Client: The target is an Ig-like domain-containing protein from Archelosauria.

Target sequence: CLLRSRLQIFTDPSSRALLGSGALLKCRFDVGGAVDLSSLWVHWYLWEERIAQYNQGRGESQPRASVSEQELENGNASLSLSRVTVSDEGPYKCVVGYGTEQLQGQTTLRVLGKDRRSAQTFPGVN

Starting nanobody sequence: QVQLQESGGGLVQAGGSLRLSCAASGSIDRGNPMGWYRQAPGKQREFVAISILGTQILAGSVKGRFTISRDNAKNTVYLQMNSLEPEDTAVYYCNVLVGNEQYWGQGTQVTVSA

In silico complex, binder last:
Amino acid sequence: CLLRSRLQIFTDPSSRALLGSGALLKCRFDVGGAVDLSSLWVHWYLWEERIAQYNQGRGESQPRASVSEQELENGNASLSLSRVTVSDEGPYKCVVGYGTEQLQGQTTLRVLGKDRRSAQTFPGVN
Amino acid sequence: QVQLQESGGGLVQAGGSLRLSCAASGSIDRGNPMGWYRQAPGKQREFVAISILGTQILAGSVKGRFTISRDNAKNTVYLQMNSLEPEDTAVYYCNVLVGNEQYWGQGTQVTVSA
């Protein structure tokens, strides 16, 4: 049997992390067999800003962000963030290309524990 | 709904150069991955180059010889192919990803003679 040609991608619609802690933004992919890293590229964006990339053996990321090359071999392109801040909140997009196929998924990060005294709310106000 | 039009293919001697162009009609922007794949006779189609949000990604087999550039005002991507080898002979296809749908051009033939 030949290598499967259909790429699949799996993300959570939302992700959560406590202020100041780490966050893991899930992005898993399946190529139907062993992952050939020379055929793979992965990009992570927050809004339209590139946070991390992996292009056929070379990875780059902004400070506090990383994607594990070892995990990419296992179909796991999840983004790790350390020391999460309020500015890390928002919609993240994971774009994965393998061979001739490309897919994307999105997860929205919510940062919890921002300041209980500052977060005073009334009914119907967010 | 997105239509892609390639141009610039042809016959060239080994060591020569060609420049391919692909213009997209329809609603795309710099955040849609747009680029090139190729298919040699009897082989599977393979990735060549992609441009997305100012980043260029090239296949290892063409690094150092090919470059990709993009004019977002014209929704056009270019593939500059230098130091061409007979192994580069293939039909070159333009591609763009919109949502999770890939759109393909009809292809342009590049033939590199020894």

Consultant: Every structure and binding outcome we discuss is a computed prediction, not a measurement.

Client: Numbering each chain sequentially, is the binder edit Gly99Ala an upgrade over the starting sequence?

Consultant: No, it's predicted to be a sideways move. Gly99, in CDR3, only grazes target Gln104, and alanine finds no lasting contact. The added methyl seems to contribute nothing, so the starting design remains the parent sequence.

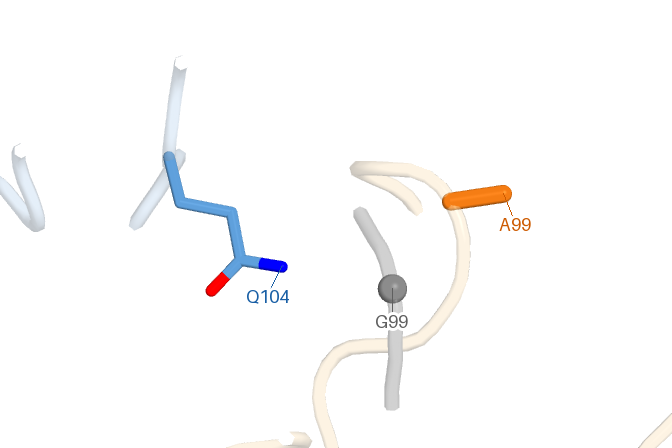
Gly99Ala beside target Gln104, with the old side chain gray, the new one orange and the target blue. Only one of the repeated predictions is pictured each time, with dashes for its possible hydrogen bonds; the text counts only contacts that most of the models share.

Client: Which better describes Thr55Gly+Leu97Ile: a stronger binder than the parent sequence, or a weaker one?

Consultant: A weaker one in the prediction, so neither edit stays. In the parent sequence, CDR2's Thr55 brushes target His43 and Arg50, while CDR3's Leu97 rests against target Gln102. The variant cannot be placed reliably. Glycine may loosen its loop, or isoleucine's branching may fit poorly, but this round doesn't separate the two.

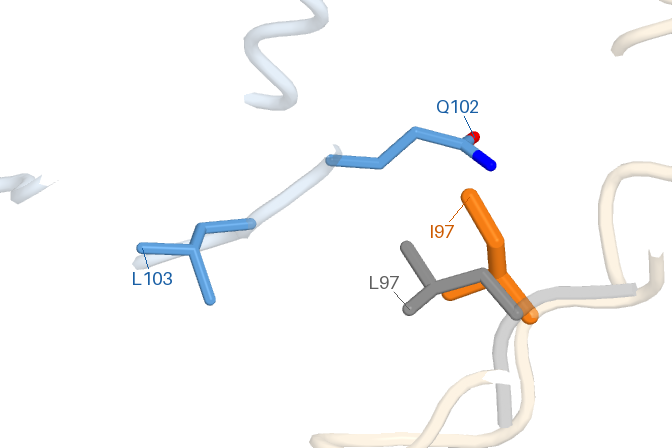
Leu97Ile with target Gln102 and Leu103, the variant overlaid on the parent sequence's pose.

Client: Is Ile52Gln+Asn95Leu tolerated without loss of affinity?

Consultant: No, predicted affinity is lost, and the pair is dropped. Ile52 in CDR2 lies against target Tyr45, and Asn95 in CDR3 hydrogen-bonds to target Gln102. The edits make a greasy contact polar and remove a hydrogen-bonding amide. Either could explain why no dependable complex emerges.

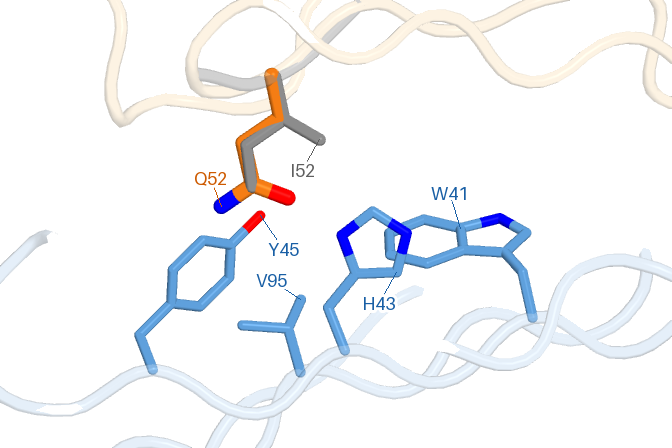
Ile52Gln superimposed on the parent sequence's pose, among target Trp41, His43, Tyr45 and Val95.

Client: Is the Ile52Leu version a better binder than the parent sequence?

Consultant: No, they're computed to be on par. Leucine keeps the contact with target Tyr45 and reaches target Val95, while binder Thr55 gains a hydrogen bond to that tyrosine. The extra contacts bring no evident benefit, so Ile52 stays.

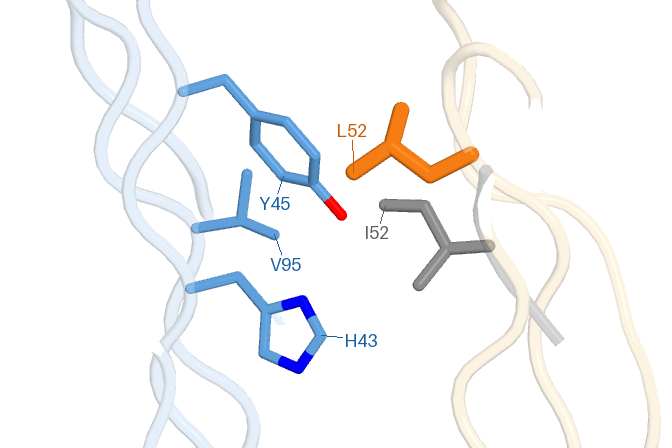
Ile52Leu with target His43, Tyr45 and Val95.

Client: Which direction does affinity move with Gly99Phe?

Consultant: Nowhere; predicted affinity stays put. Glycine's faint touch on target Gln104 gives way to a ring with no stable partner, although binder Ile52 picks up target Val95. Since both alanine and phenylalanine are neutral, a side chain here probably points away from the interface. Gly99 is retained.

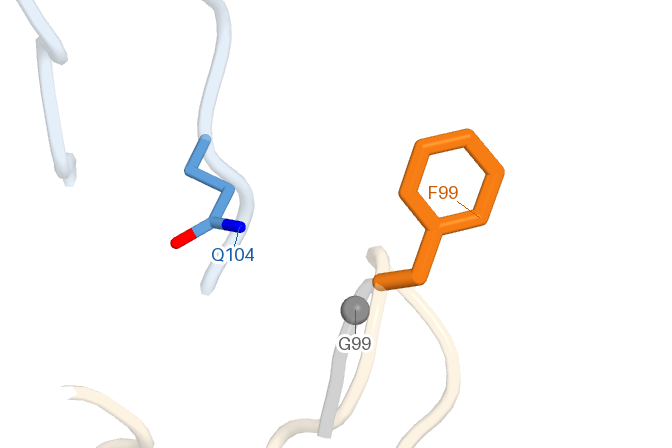
Gly99Phe near target Gln104.

Client: Relative to the parent sequence, is Ile52Val a tighter or a looser binder?

Consultant: Looser, as modelled, so it isn't kept. Isoleucine leans on target Tyr45, whereas the valine variant has no convincing placement. Valine is one carbon smaller and leucine is tolerated, which suggests that the position needs enough hydrophobic reach to meet the ring.

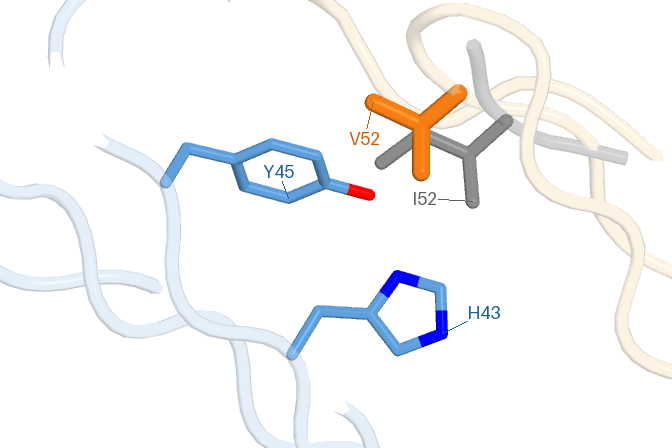
Ile52Val beside target His43 and Tyr45.

Client: Is Leu97Phe an upgrade for binding?

Consultant: No, it's a predicted downgrade, and Leu97 stays. Leucine sits against target Gln102, but with phenylalanine the binding arrangement becomes uncertain. A broad, rigid ring may crowd that glutamine, which also hydrogen-bonds to binder Tyr37, Asn95 and the binder's own Gln102.

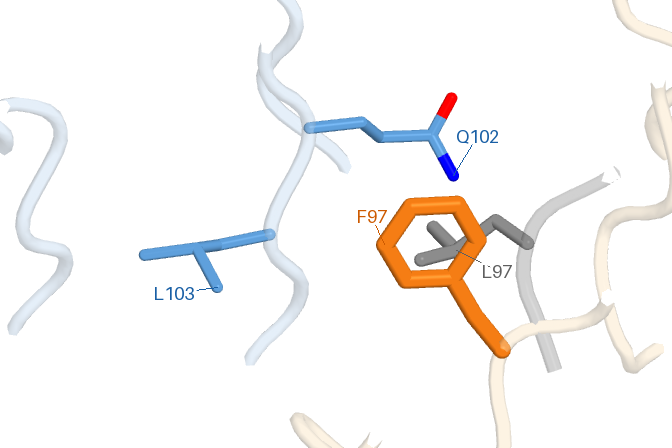
Leu97Phe beside target Gln102 and Leu103.

Client: Does Thr55Glu make a stronger binder or a weaker one?

Consultant: A stronger one, by prediction. Threonine only skims target His43 and Arg50. The longer glutamate lies along target Tyr45 and Arg50 and forms a salt bridge with the arginine, so reach and complementary charge probably both help. Glu55 becomes part of the parent sequence.

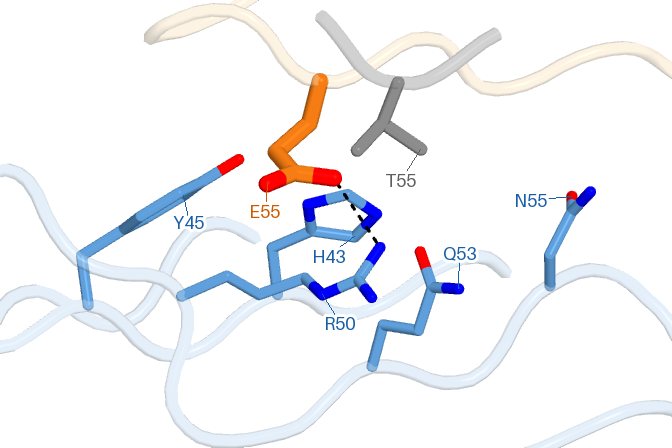
Thr55Glu among target His43, Tyr45, Arg50, Gln53 and Asn55.

Client: Is Gln102Lys in the binder tolerated without loss of affinity?

Consultant: No, predicted affinity falls sharply, and the edit is discarded. This CDR3 glutamine hydrogen-bonds to the backbone of target Thr100 and to target Gln102, while nestling against target Glu101 and Gln102. The lysine variant yields no trustworthy complex. An amide can both donate and accept hydrogen bonds, whereas lysine's charged tip only donates, which may break the network.

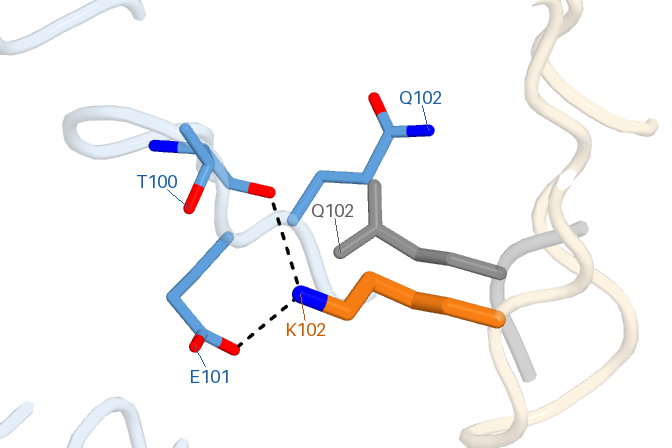
Binder Gln102Lys facing target Thr100, Glu101 and Gln102.

Client: Is the Gly31Phe version a better binder than the parent sequence?

Consultant: No, it's expected to be a poorer one, so Gly31 stays. This CDR1 glycine hydrogen-bonds through its backbone to target Lys93. Phenylalanine loses that bond and rests against target Glu48 instead, while binder Ile52 gains contact with target Trp41. Glycine may allow a backbone shape worth more than the added packing.

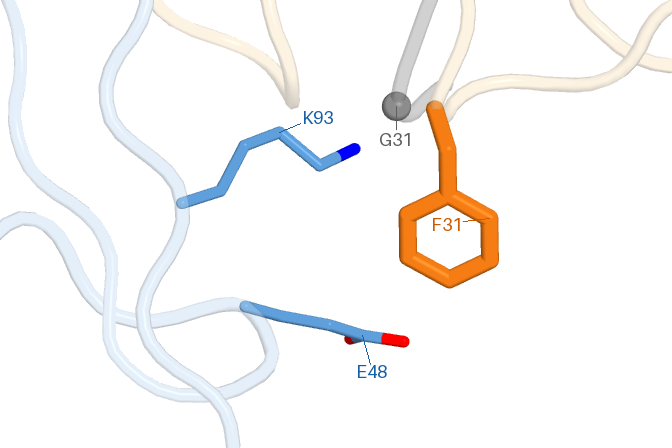
Gly31Phe with target Glu48 and Lys93.

Client: Which way does affinity move with Pro33Phe+Glu55Arg?

Consultant: Steeply downward in the prediction, so both edits are dropped. Pro33 in CDR1 lightly touches target Val95, Gln102 and Gln104, and binder Glu55 pairs with target Arg50. The variant has no reliable bound position. Arginine would replace that salt bridge with repulsion, but exchanging proline for a bulky aromatic could also distort CDR1, so the blame can't be assigned.

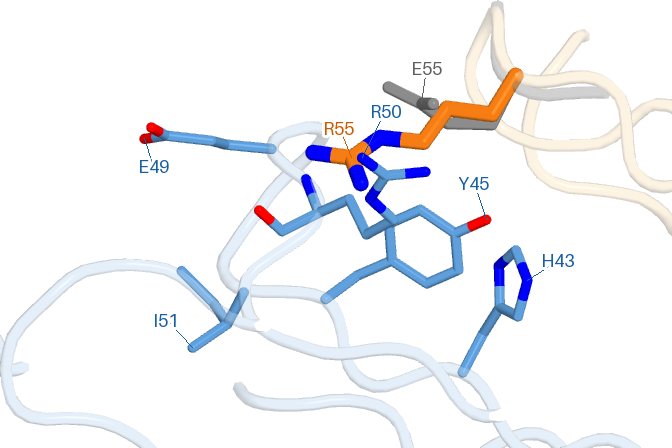
Glu55Arg overlaid on the parent sequence's pose, with target His43, Tyr45, Glu49, Arg50 and Ile51.

Client: Is Gly31Glu+Gln102Arg tighter or looser than the parent sequence?

Consultant: Much looser, as computed, and it isn't carried forward. The edits disturb both Gly31's link to target Lys93 and binder Gln102's bonds to target Thr100 and Gln102, and no clear docking remains. Glutamate near a lysine might look attractive, but both positions have already proved sensitive to single edits, and either could be responsible.

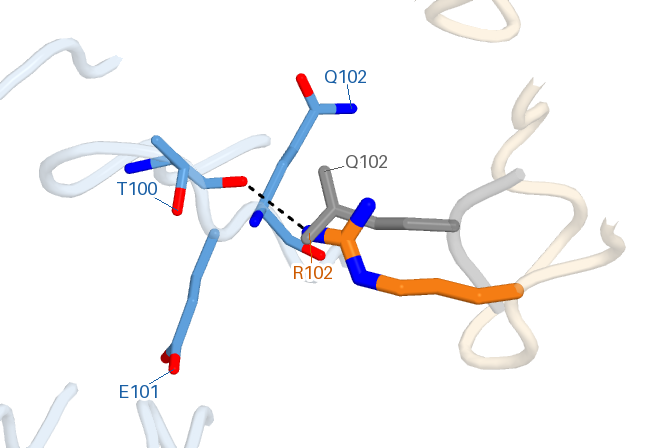
Binder Gln102Arg beside target Thr100, Glu101 and Gln102.

Client: Is Leu53Phe an upgrade over the parent sequence?

Consultant: Yes, a large predicted upgrade. This CDR2 position touches target Tyr45 and Glu48 both before and after, and binder Arg30 now also settles against that glutamate. The partners alone don't explain the size of the gain, though a flat ring plausibly fits the tyrosine better than leucine does. Phe53 joins Glu55 in the parent sequence.

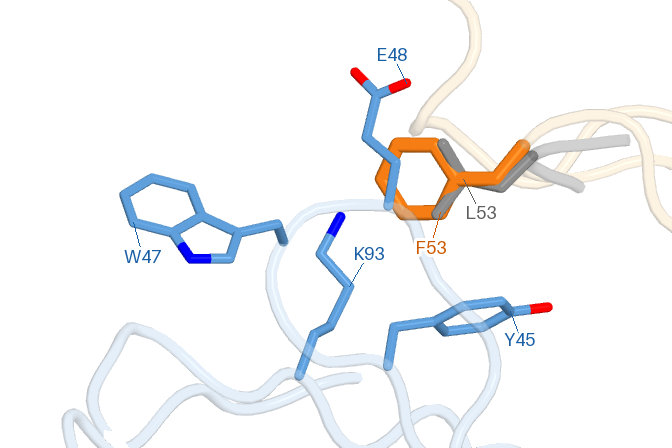
Leu53Phe among target Tyr45, Trp47, Glu48 and Lys93.

Client: Which describes Phe53Leu+Leu97Met: a stronger binder or a weaker one?

Consultant: A far weaker one, by prediction, leaving the parent sequence unchanged. Binder Phe53 meets target Tyr45 and Glu48, and binder Leu97 spans target Gln102, Leu103 and Gln104. The variant's placement is unresolved. Undoing the previous round probably costs a lot, but earlier Leu53 designs do dock, so the flexible methionine seems to hurt too.

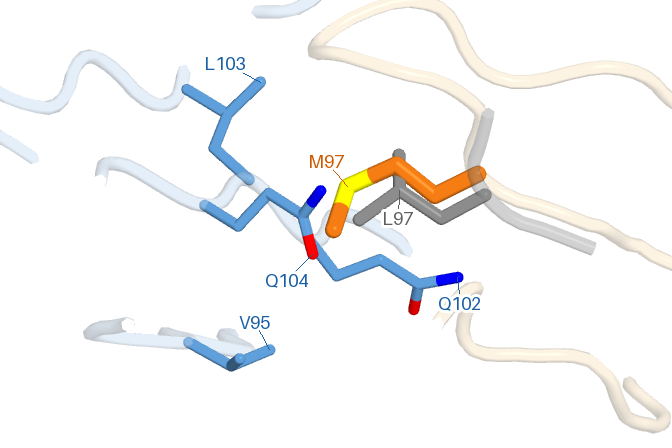
Leu97Met with target Val95, Gln102, Leu103 and Gln104.

Client: Does the binder tolerate Gln102Trp without losing affinity?

Consultant: No, the modelled loss is large, and glutamine stays. Its hydrogen bonds to target Thr100 and Gln102 have no identifiable replacement, because the variant doesn't dock convincingly. Tryptophan is bulky and lacks the amide oxygen. With lysine also failing, this site appears to need glutamine's size and bonding pattern.

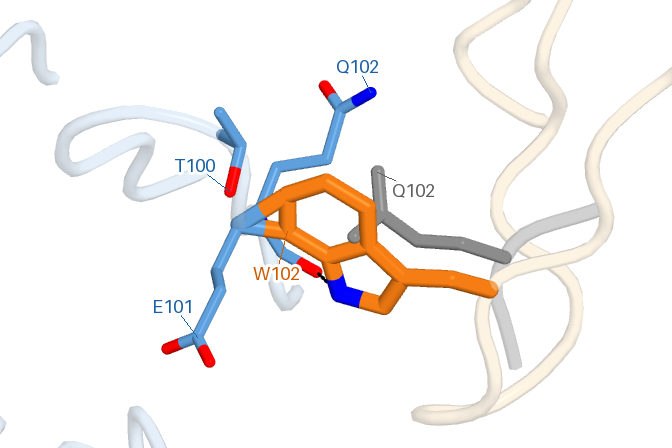
Binder Gln102Trp opposite target Thr100, Glu101 and Gln102.

Client: Is Phe53Trp+Leu97Asp a better binder than the parent sequence?

Consultant: No, it's predicted to be far poorer and is set aside. No credible complex shows what becomes of the contacts with target Tyr45 and Glu48, or with target Gln102 through Gln104. Aspartate could bury a charge where binder Leu97 offers a nonpolar surface. Tryptophan might be oversized, but it can't be judged separately here.

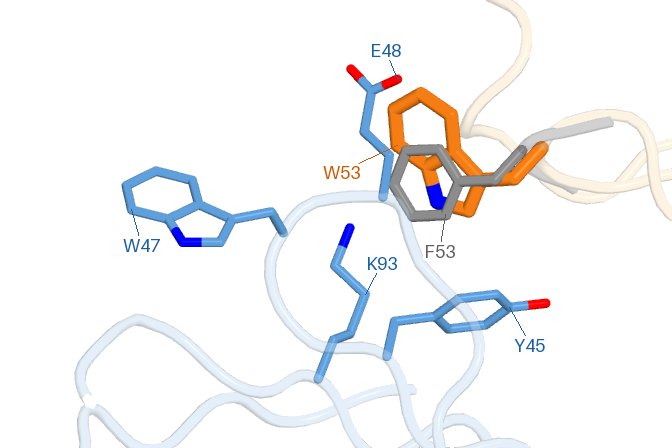
Phe53Trp with target Tyr45, Trp47, Glu48 and Lys93.

Client: Which direction does affinity take with Ile57Leu+Leu97Phe?

Consultant: Downward, by a wide computed margin, so neither is adopted. Ile57 in CDR2 sits against target Trp41 and His43, and binder Leu97 covers target Gln102 through Gln104. The variant finds no definite position. Leu97Phe is unfavorable alone in an earlier round, making it the likelier cause, while the effect of Ile57Leu is unknown.

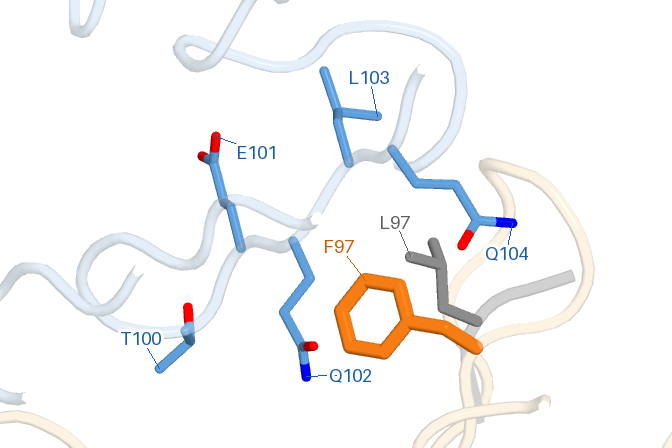
Leu97Phe along target Thr100 through Gln104.

Client: Relative to the parent sequence, is Phe53Tyr+Gln56Thr tighter or looser?

Consultant: Tighter, in the prediction, and both edits are kept. Tyr53 retains target Tyr45 and Glu48 and adds target Lys93, perhaps because its hydroxyl suits those charged neighbors. CDR2 position 56 has no persistent contact before or after. Nearby, binder Glu55 regains packing against target Tyr45, binder Ile57 reaches target Asn55, and the backbone of binder Leu58 hydrogen-bonds to target Gln56. Binder Arg30 loses its packing against target Glu48. Threonine might help indirectly by shaping the backbone, so neither edit gets sole credit.

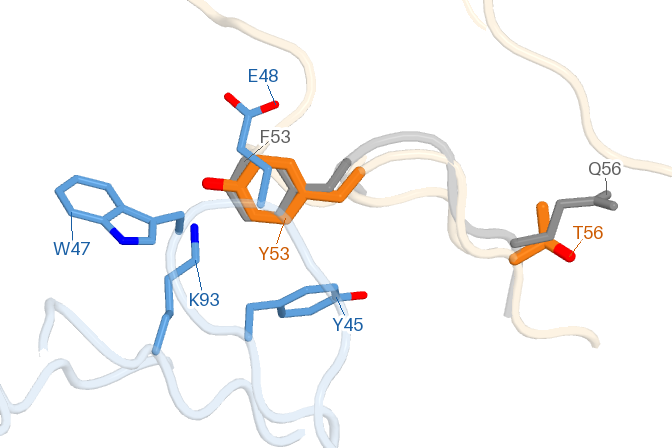
Phe53Tyr+Gln56Thr with target Tyr45, Trp47, Glu48 and Lys93.

Client: Which design comes out best overall?

Consultant: The one carrying Leu53Tyr+Thr55Glu+Gln56Thr relative to the start. It is predicted to bind far better than the starting nanobody, and its interface is modelled with confidence.

Final sequence: QVQLQESGGGLVQAGGSLRLSCAASGSIDRGNPMGWYRQAPGKQREFVAISIYGETILAGSVKGRFTISRDNAKNTVYLQMNSLEPEDTAVYYCNVLVGNEQYWGQGTQVTVSA

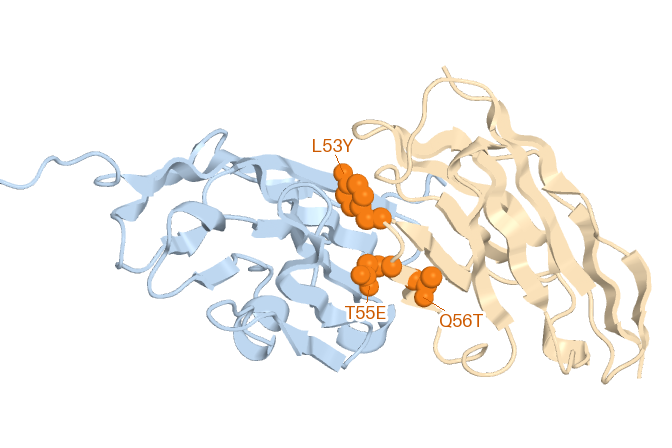
The whole final complex, with the target pale blue, the binder pale orange and the side chains changed from the start as orange spheres.

Client: What does this target want from a binder?

Consultant: The predictions favor a CDR2 fitted around target Tyr45. That means an aromatic ring at binder position 53, either phenylalanine or tyrosine paired with Thr56, and glutamate at 55 to meet target Arg50. Position 52 suits isoleucine or leucine. Binder Phe47, Ile50 and Ile57 provide a hydrophobic cover for target Trp41.

They also favor preserving the network around target Gln102, with hydrogen bonds from binder Tyr37, Asn95 and Gln102 and with Leu97 packed alongside. In CDR1, Gly31 supplies a backbone bond to target Lys93, and Arg30 ends up in a salt bridge with target Glu48. Binder position 99 accepts alanine or phenylalanine in the starting design, without benefit.

The predictions argue against shrinking binder position 52 to valine, putting phenylalanine at 31, or replacing the binder's Leu97 or Gln102. A positive charge at 55 also looks unwise opposite target Arg50, although that evidence comes only from a paired edit.